Shaping a nanobody against an EthD domain protein

A methionine on a helix, flexible and hydrophobic among acidic neighbors, marks one face of an EthD domain-containing protein from Sphingomonadaceae. That protein is the target here, and the binder is a 121-residue nanobody.

Target sequence: MTQGKLVVLTRPVKGREDEFNTWYNDQHLDDVLAIPGFVAAQRFKIKGTAISPNSWDYFAVYEVDHDNPQEVLDDMMSRVGTDRMRMSEAMAEDLYCVLYESITERKVAKTV

Starting nanobody: EVKLVESGGGLVQPGGSLRLSCAASGRGTIPRFTGWYRQTPGKQRDLVAGITEYGKIGYGDSVKGRFTISRDNTKNTVYLQMNSLKPEDTAVYYCAAFFRDEETPTMRMYWGQGTQVTVSS

A model of the two together, with the target as the first chain:
């Protein structure tokens, strides 16, 4: 089994940030998690540290656990725009979407 | 810049057939996903059929068994064969494709301008 993270960086359409977040939080995360191989999801918003003109406002990370991660991504792409995964016009047209494979176990800070 | 051009729409009687084409230019690479979508006035755009970079195909429930998507990679063209057409298939049909950006690890979805399909007796 291959464990990994799908890293998704997005931005809202100007003036539609609330619509974008409502759709993402209330519908989209669950639609992705319905795909076999996705096991968890969390979203994050940029916090005042961006210095690049191309910085992304929002980050979603999905945990993937599957023998063939490419099948998971193909399944996801086949659902985009269907009833299984309706998209929002409040999301900007470009996005970052890349799968990273785990190369270590999760390490936690030592307790004194 | 990527440009998608649809063709093959028109007026047809119920039970008839049409073949739509979506030709991509501006890139020599296969998109990660190409889909045919349709929209009627006052309704949301719905996926009709899609094909991934690796050849996985999906259909909307209302068109399964009647429509067939295919791809010719040498021409960067995706086809939608539409058989046994019904009045409820009347819509503007759009081609859309996800392409990787050539310079950054980002993707962008591109849309054609649409082609009208009208099924009327």
């Amino acid at each position: 089994m291959t464990q990994g993270k799908l890293v998704v960086l997005t931005r809202p359409v100007k003036g539609r940030e609330d619509e974008f977040n409502t759709w993402y939080n209330d519908q989209h995360l669950d639609d992705v998690l319905a795909i076999p191989g996705f096991v968890a999801a969390q979203r994050f918003k940029i916090k005042g540290t961006a210095i690049s003109p191309n910085s992304w406002d929002y980050f979603a990370v999905y945990e993937v656990d599957h023998d063939n991660p490419q099948e998971v991504l193909d399944d996801m792409m086949s659902r985009v725009g269907t009833d299984r995964m309706r998209m929002s016009e409040a999301m900007a047209e470009d996005l970052y979407c890349v799968l990273y494979e785990s190369i270590t176990e999760r390490k936690v800070a030592k307790t004194v | 810049e990527v440009k998608l051009v649809e063709s093959g729409g028109g007026l047809v009687q119920p039970g008839g057939s049409l073949r739509l084409s979506c030709a991509a230019s501006g890139r020599g690479t296969i998109p990660r996903f190409t889909g045919w979508y349709r929209q009627t006035p006052g309704k949301q755009r719905d996926l009709v059929a899609g094909i991934t970079e690796y050849g996985k195909i999906g259909y909307g429930d209302s068109v399964k068994g009647r429509f067939t998507i295919s791809r010719d990679n040498t021409k960067n063209t995706v086809y939608l064969q539409m058989n046994s057409l019904k009045p409820e298939d009347t819509a503007v049909y759009y081609c859309a494709a996800f392409f990787r950006d050539e310079e950054t690890p980002t993707m962008r979805m591109y849309w054609g301008q649409g082609t009208q399909v009208t099924v009327s007796s």

Residues are numbered sequentially along each chain, without an antibody numbering scheme. Each step makes substitutions in the parent, the best design so far. All structures and outcomes are computed predictions, and none is confirmed by experiment.

The first step, T106->E/M107->I in the nanobody's CDR3, is computed to be unfavorable. It adds a negative charge and a branched side chain, but neither this variant nor the starting design can be placed reliably on the target, so contacts offer no explanation. The starting design remains the parent.

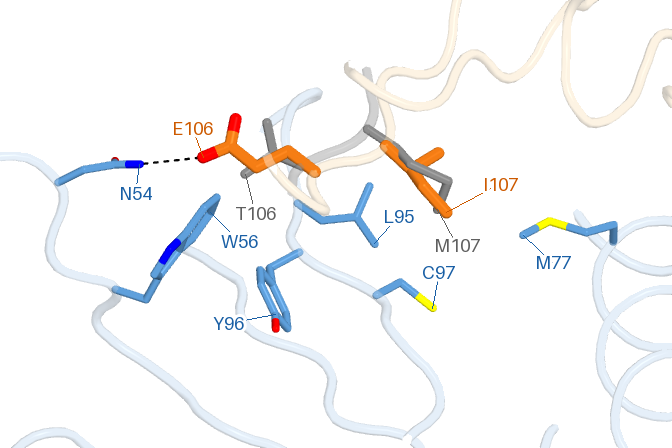
T106->E/M107->I is shown with old side chains in gray, new ones in orange, and target residues including W56, M77 and L95 in blue. Dashes in these pictures mark polar contacts in a single prediction; some don't hold up in repeat predictions, and the text doesn't count them.

T106->S/M109->R is computed to be favorable and becomes the parent. The nanobody now has a well-defined position. Its R109 forms a salt bridge and a backbone-to-backbone hydrogen bond with target E93, while S106 grazes target W56, L95 and Y96. Charge pairing plausibly anchors CDR3, although the two substitutions are not tested apart.

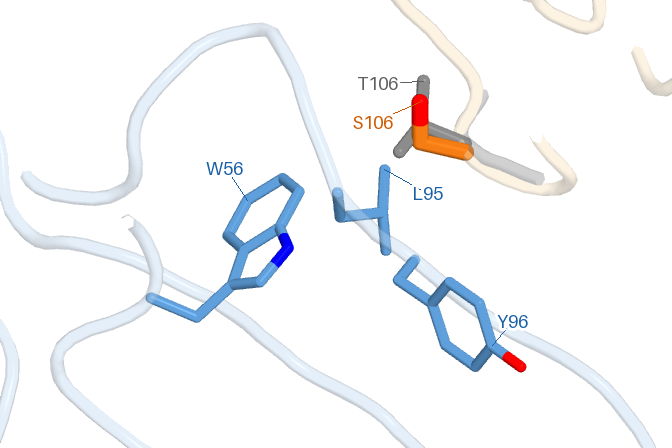
T106->S is shown beside target W56, L95 and Y96.

Next, K56->R/M107->L is computed to be unfavorable and is dropped. In CDR2, arginine lies against target D74, D75 and S78 just as lysine does. Leucine keeps the backbone hydrogen bond to target L95 but loses methionine's packing there. Binder R32 also loses its hydrogen bond to the target C97 backbone, and binder R108 its salt bridge to target D94, so the cost may be spread along the target strand.

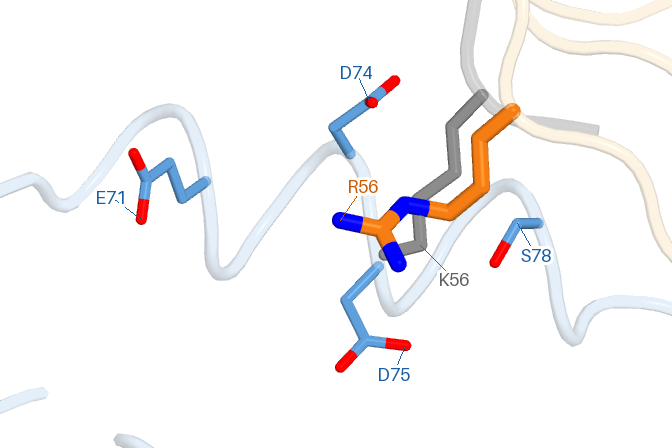
K56->R is shown with target E71, D74, D75 and S78.

F33->V/G58->S is computed to be strongly favorable, and both substitutions are carried forward. In CDR1, valine rests on target M77, as phenylalanine does before it. In CDR2, glycine's faint contact with target S78 gives way to a hydrogen bond from serine to that residue's backbone. The gain could come from this bond, from a less bulky fit against the methionine, or from both.

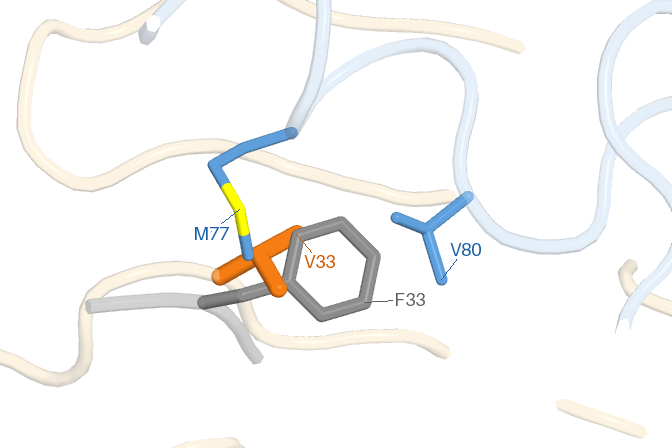
F33->V is shown near target M77 and V80.

V33->L/M107->F is computed to be unfavorable, so the parent stands. Leucine reaches target V80 as well as M77, and binder Y54 gains a hydrogen bond to target Q70. Phenylalanine, however, trades target M77 for C97, and binder F98 loses its packing against target L95. The larger side chains may disturb the hydrophobic cluster between helix and strand.

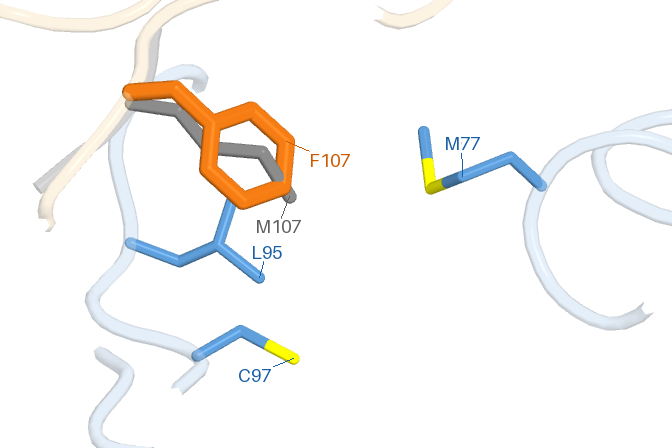
M107->F is shown among target M77, L95 and C97.

The combination K56->N/P105->S/S106->I/R109->H is computed to be strongly unfavorable and is discarded. In the parent, K56 lies against target S78, P105 against target Y96 and V98, and R109 pairs with target E93. The variant has no dependable placement. Histidine is short and mostly uncharged, which makes the loss of that pairing one likely contributor.

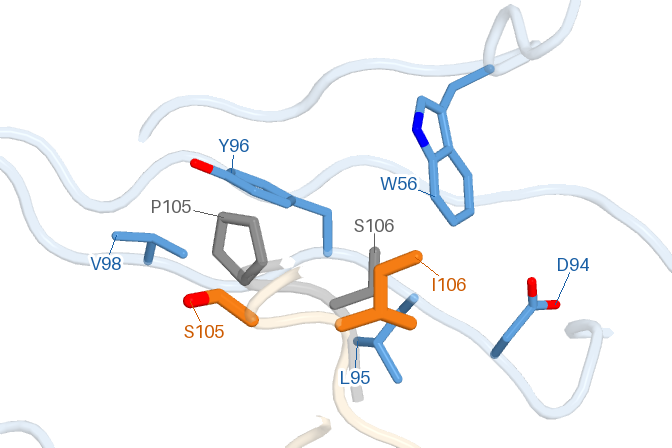
P105->S/S106->I is shown with target W56, Y96 and V98.

Y54->N/S106->V/M107->W/R109->N is also computed to be strongly unfavorable. It removes the tyrosine resting on target D74, the methionine spanning target M77 and L95, and the charge facing target E93. No reliable complex emerges, so the damage cannot be divided among them, and the parent is retained.

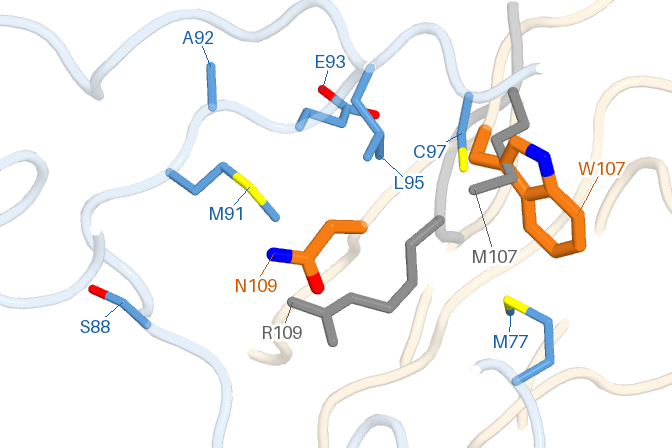
M107->W/R109->N is shown near target M77, E93 and L95.

For S58->G/S106->H, the computed effect is strongly unfavorable, and neither is kept. Histidine makes fuller contact with target W56 and Y96 than serine does, but glycine gives up the hydrogen bond to the target S78 backbone, and binder R109 stops packing against target E93. This fits a useful role for binder S58, though the histidine could also be responsible.

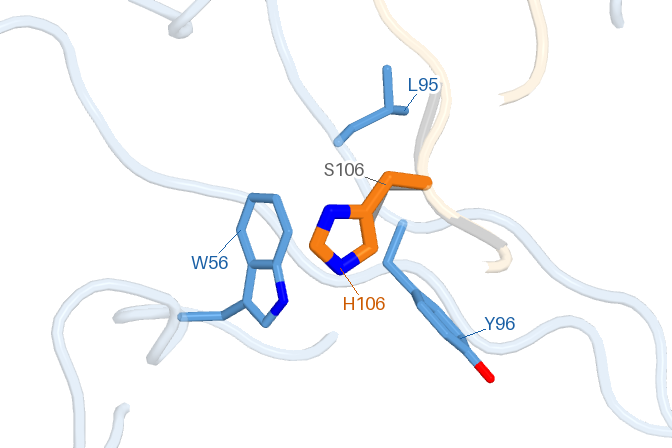
S106->H is shown beside target W56, L95 and Y96.

P105->V/R108->H is computed to be strongly unfavorable and is set aside. Valine meets target Y96 and V98 as proline does, and histidine meets target E93 and D94 as arginine does, so the contacts do not explain the result. Less positive charge beside two acidic residues is one possible cause.

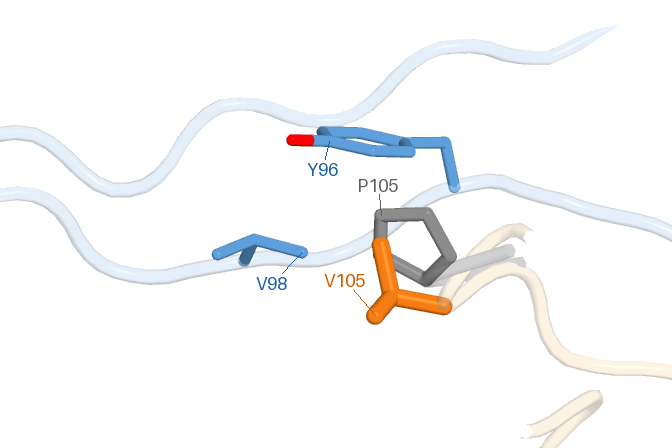
P105->V is shown with target Y96 and V98.

R32->G/F98->R/S106->D/R108->K is computed to be strongly unfavorable, leaving the parent in place and giving no trustworthy complex. Glycine lacks the side chain with which R32 bonds to the target C97 backbone, and arginine puts a charge where F98 meets the hydrophobic target L95. Either could be costly, as could an aspartate near the acidic target E93 and D94.

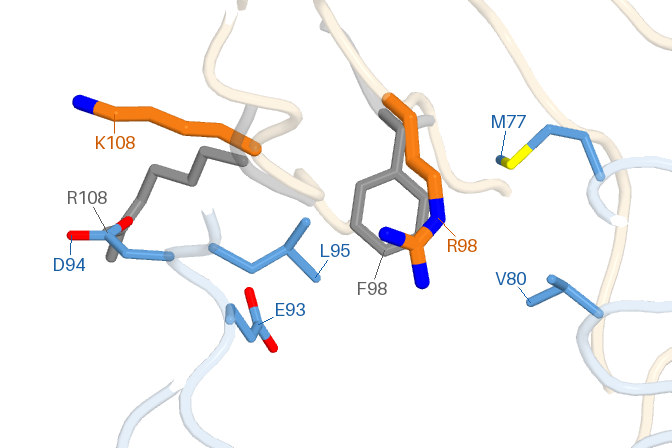
F98->R/R108->K is shown near target M77, E93, D94 and L95.

The step P105->Q/M107->F is computed to be strongly unfavorable and is rejected. Glutamine only brushes target Y96, whereas proline sits against both Y96 and V98. Phenylalanine preserves the backbone bond to target L95 without methionine's packing on target M77 and L95. Thinner hydrophobic contact at both positions probably accounts for the loss.

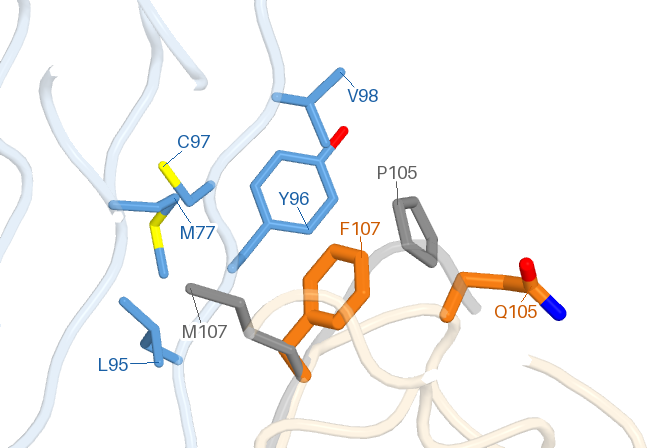
P105->Q/M107->F is shown with target M77, L95, Y96 and V98.

Y54->G/S58->N/F98->T/P105->A is computed to be strongly unfavorable, and the parent stays. Polar contacts are present, with glycine's backbone bonding to target D74 and asparagine to the target S78 backbone. But threonine has no steady partner, alanine misses target V98, binder M107 shifts its packing from target L95 to C97, and binder R109 no longer lies against target E93. The hydrogen bonds apparently cannot make up for this lost packing.

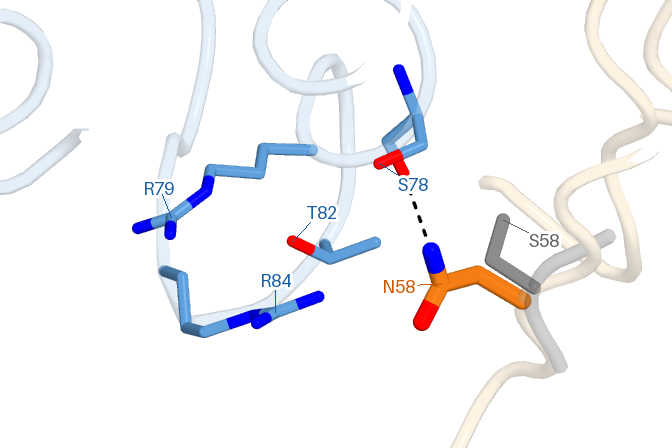
S58->N is shown beside target S78, R79, T82 and R84.

V33->A/M107->F is computed to be strongly unfavorable and is not kept. Alanine scarcely reaches target M77, and phenylalanine holds target L95 but leaves M77. Binder F98 also loses target L95, and binder P105 loses target V98. Uncovering the target methionine from two sides is a reasonable explanation.

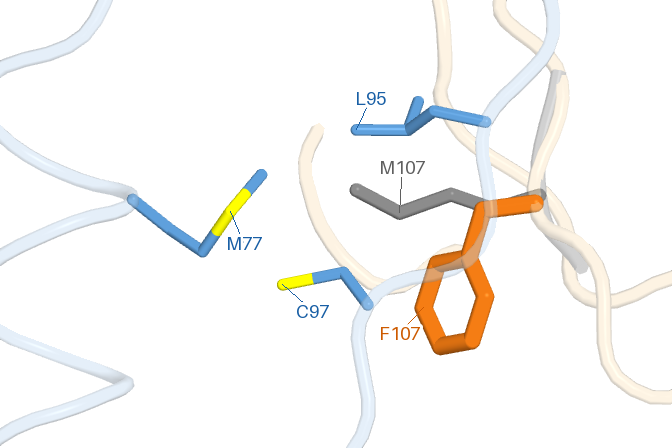
M107->F is shown with target M77, L95 and C97.

K56->R/F98->Y/P105->G/M107->L is computed to be roughly neutral, so the parent is unchanged. Arginine now forms salt bridges with target E71 and D74, and tyrosine keeps phenylalanine's contact with target L95. Glycine exchanges proline's packing for a backbone hydrogen bond with target C97, while leucine holds target L95 and trades M77 for C97. Gains and losses seem to cancel.

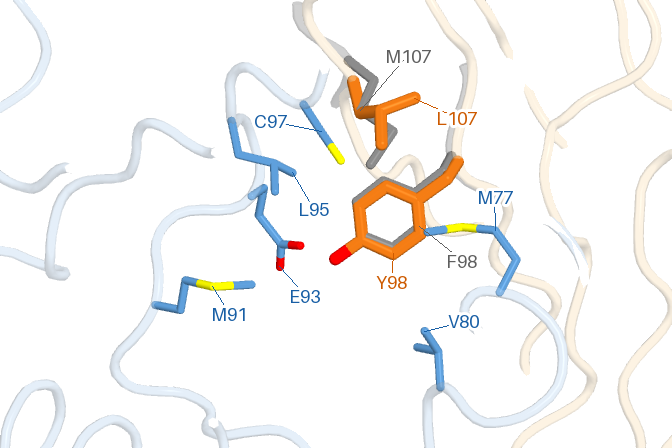
F98->Y/M107->L is shown among target M77, V80, L95 and C97.

With R32->K/T52->L/Y54->F/R109->L, the computed effect is strongly unfavorable, and the variant is discarded. Its position on the target is uncertain. The leucines can supply neither the hydrogen bond from T52 to target D74 nor the salt bridge from R109 to target E93, which suggests that these acidic residues need polar partners.

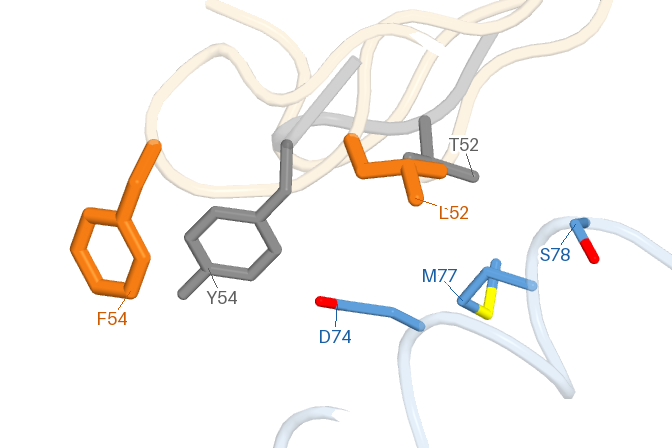
T52->L/Y54->F is shown beside target D74, M77 and S78.

K56->R/P105->G/S106->I/M107->L is computed to be favorable and becomes the parent. Arginine bridges to target E71 and D74, glycine and leucine bond backbone to backbone with target C97 and L95, and isoleucine settles against target W56, which serine only skims. Elsewhere, binder R32 gains packing on target M77, and binder Y54 and R100 gain hydrogen bonds to target D74 and C97, although binder F98 leaves target L95. This variant differs from the roughly neutral one only in having I106 and retaining F98, so its advantage lies in one or both. R56 and L107, unfavorable as a pair in an earlier parent, show how much context can matter.

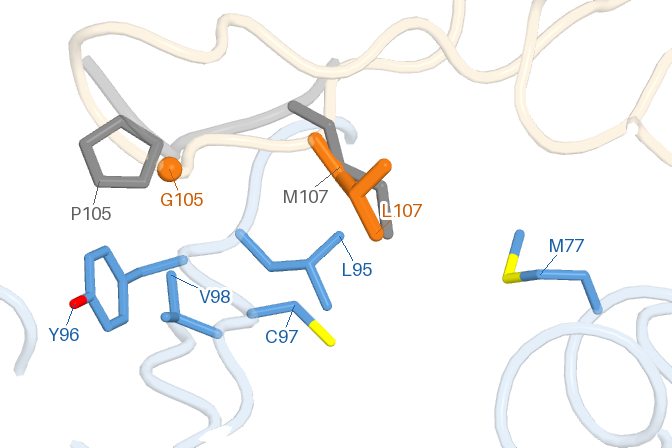
P105->G/M107->L is shown with target M77, L95, Y96, C97 and V98.

G105->L/R109->F is computed to be strongly unfavorable and is dropped. Leucine packs against target Y96 and V98 but forfeits the backbone bond to target C97. Phenylalanine keeps the backbone bond to target E93 but cannot form the salt bridge. Binder Q44 loses its contact with target E89, and binder Y54 and W111 their hydrogen bonds to target D74 and E93, suggesting a wider loosening.

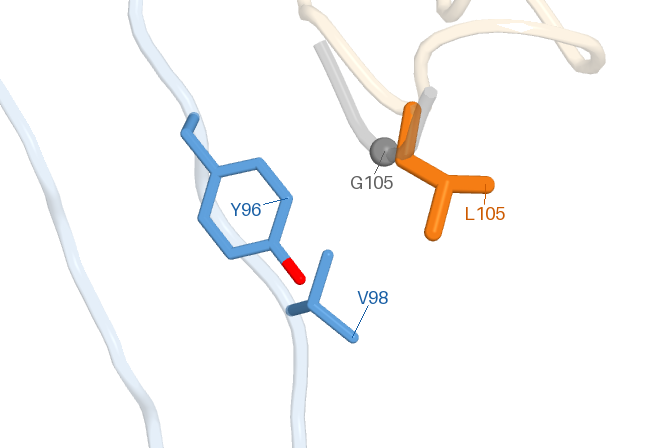
G105->L is shown beside target Y96 and V98.

R32->K/V33->R is computed to be about neutral and is not adopted. Both positions still touch target M77. The new arginine also reaches target S78 and V80 and bonds to the backbones of M77 and V80, while binder Y54 gains contact with target E71. The cost of confining a long, charged side chain may offset these additions.

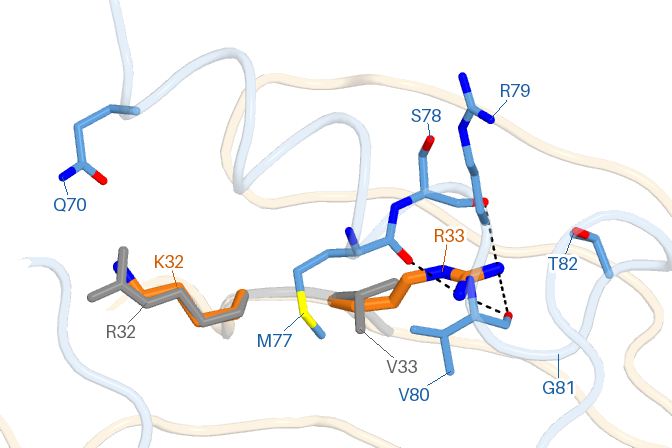
R32->K/V33->R is shown near target M77, S78 and V80.

R32->W/T52->H is computed to be strongly unfavorable, and the parent stands. Tryptophan maintains contact with target M77, but histidine loses threonine's hydrogen bond to target D74 and its close fit against the helix. Binder Y54 loses its packing on target Q70 and its bond to D74, and binder Q44 parts from target E89. Position 52 may have little room for a ring, though the tryptophan could contribute.

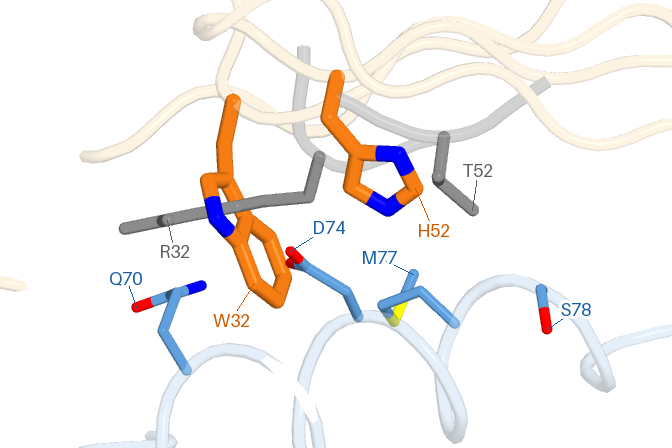
R32->W/T52->H is shown with target Q70, D74, M77 and S78.

The best design overall carries F33->V/K56->R/G58->S/P105->G/T106->I/M107->L/M109->R. It is computed to be far more favorable than the start, with a confidently predicted interface.

Final nanobody: EVKLVESGGGLVQPGGSLRLSCAASGRGTIPRVTGWYRQTPGKQRDLVAGITEYGRISYGDSVKGRFTISRDNTKNTVYLQMNSLKPEDTAVYYCAAFFRDEETGILRRYWGQGTQVTVSS

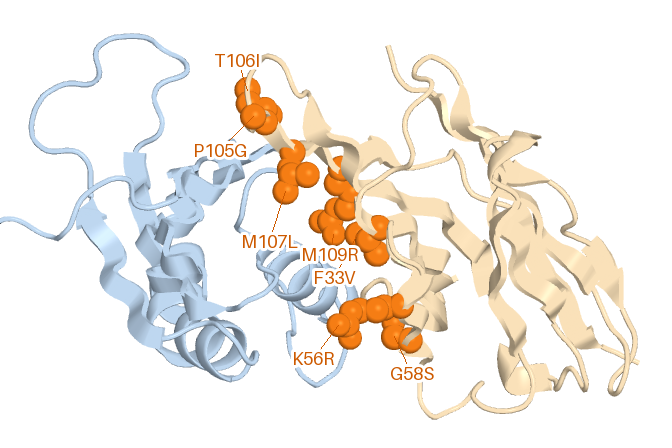
The final complex is shown with the target in pale blue, the nanobody in pale orange, and side chains that differ from the start as orange spheres.

The predictions favor a binder whose CDR3 runs along the target strand, with the backbone at positions 105, 107 and 109 bonding to target C97, L95 and E93. Glycine suits 105, isoleucine at 106 covers target W56, and leucine or methionine suits 107. Arginines at 108 and 109 complement target D94 and E93, supported by hydrogen bonds from binder R100 to target C97 and from binder W111 to target E93.

At the helix, they favor enclosing target M77 with binder R32, V33, T52 and F98. The acidic target D74 calls for a small hydrogen-bonding threonine at 52, a tyrosine alongside at 54, and an arginine at 56 that also reaches target E71. Serine at 58 accompanies a large gain, although its bond to target S78 is not among the final contacts. Framework Q44 rests on target E89, and L47 on target G81 and T82, while binder D61 sits near target D83, a possible repulsion that remains untested.

The predictions disfavor designs that remove the arginine at 109, enlarge T52, put an aromatic ring at 107, or strip packing from target M77 and L95. Because every step changes several residues, these preferences are inferred from recurring patterns.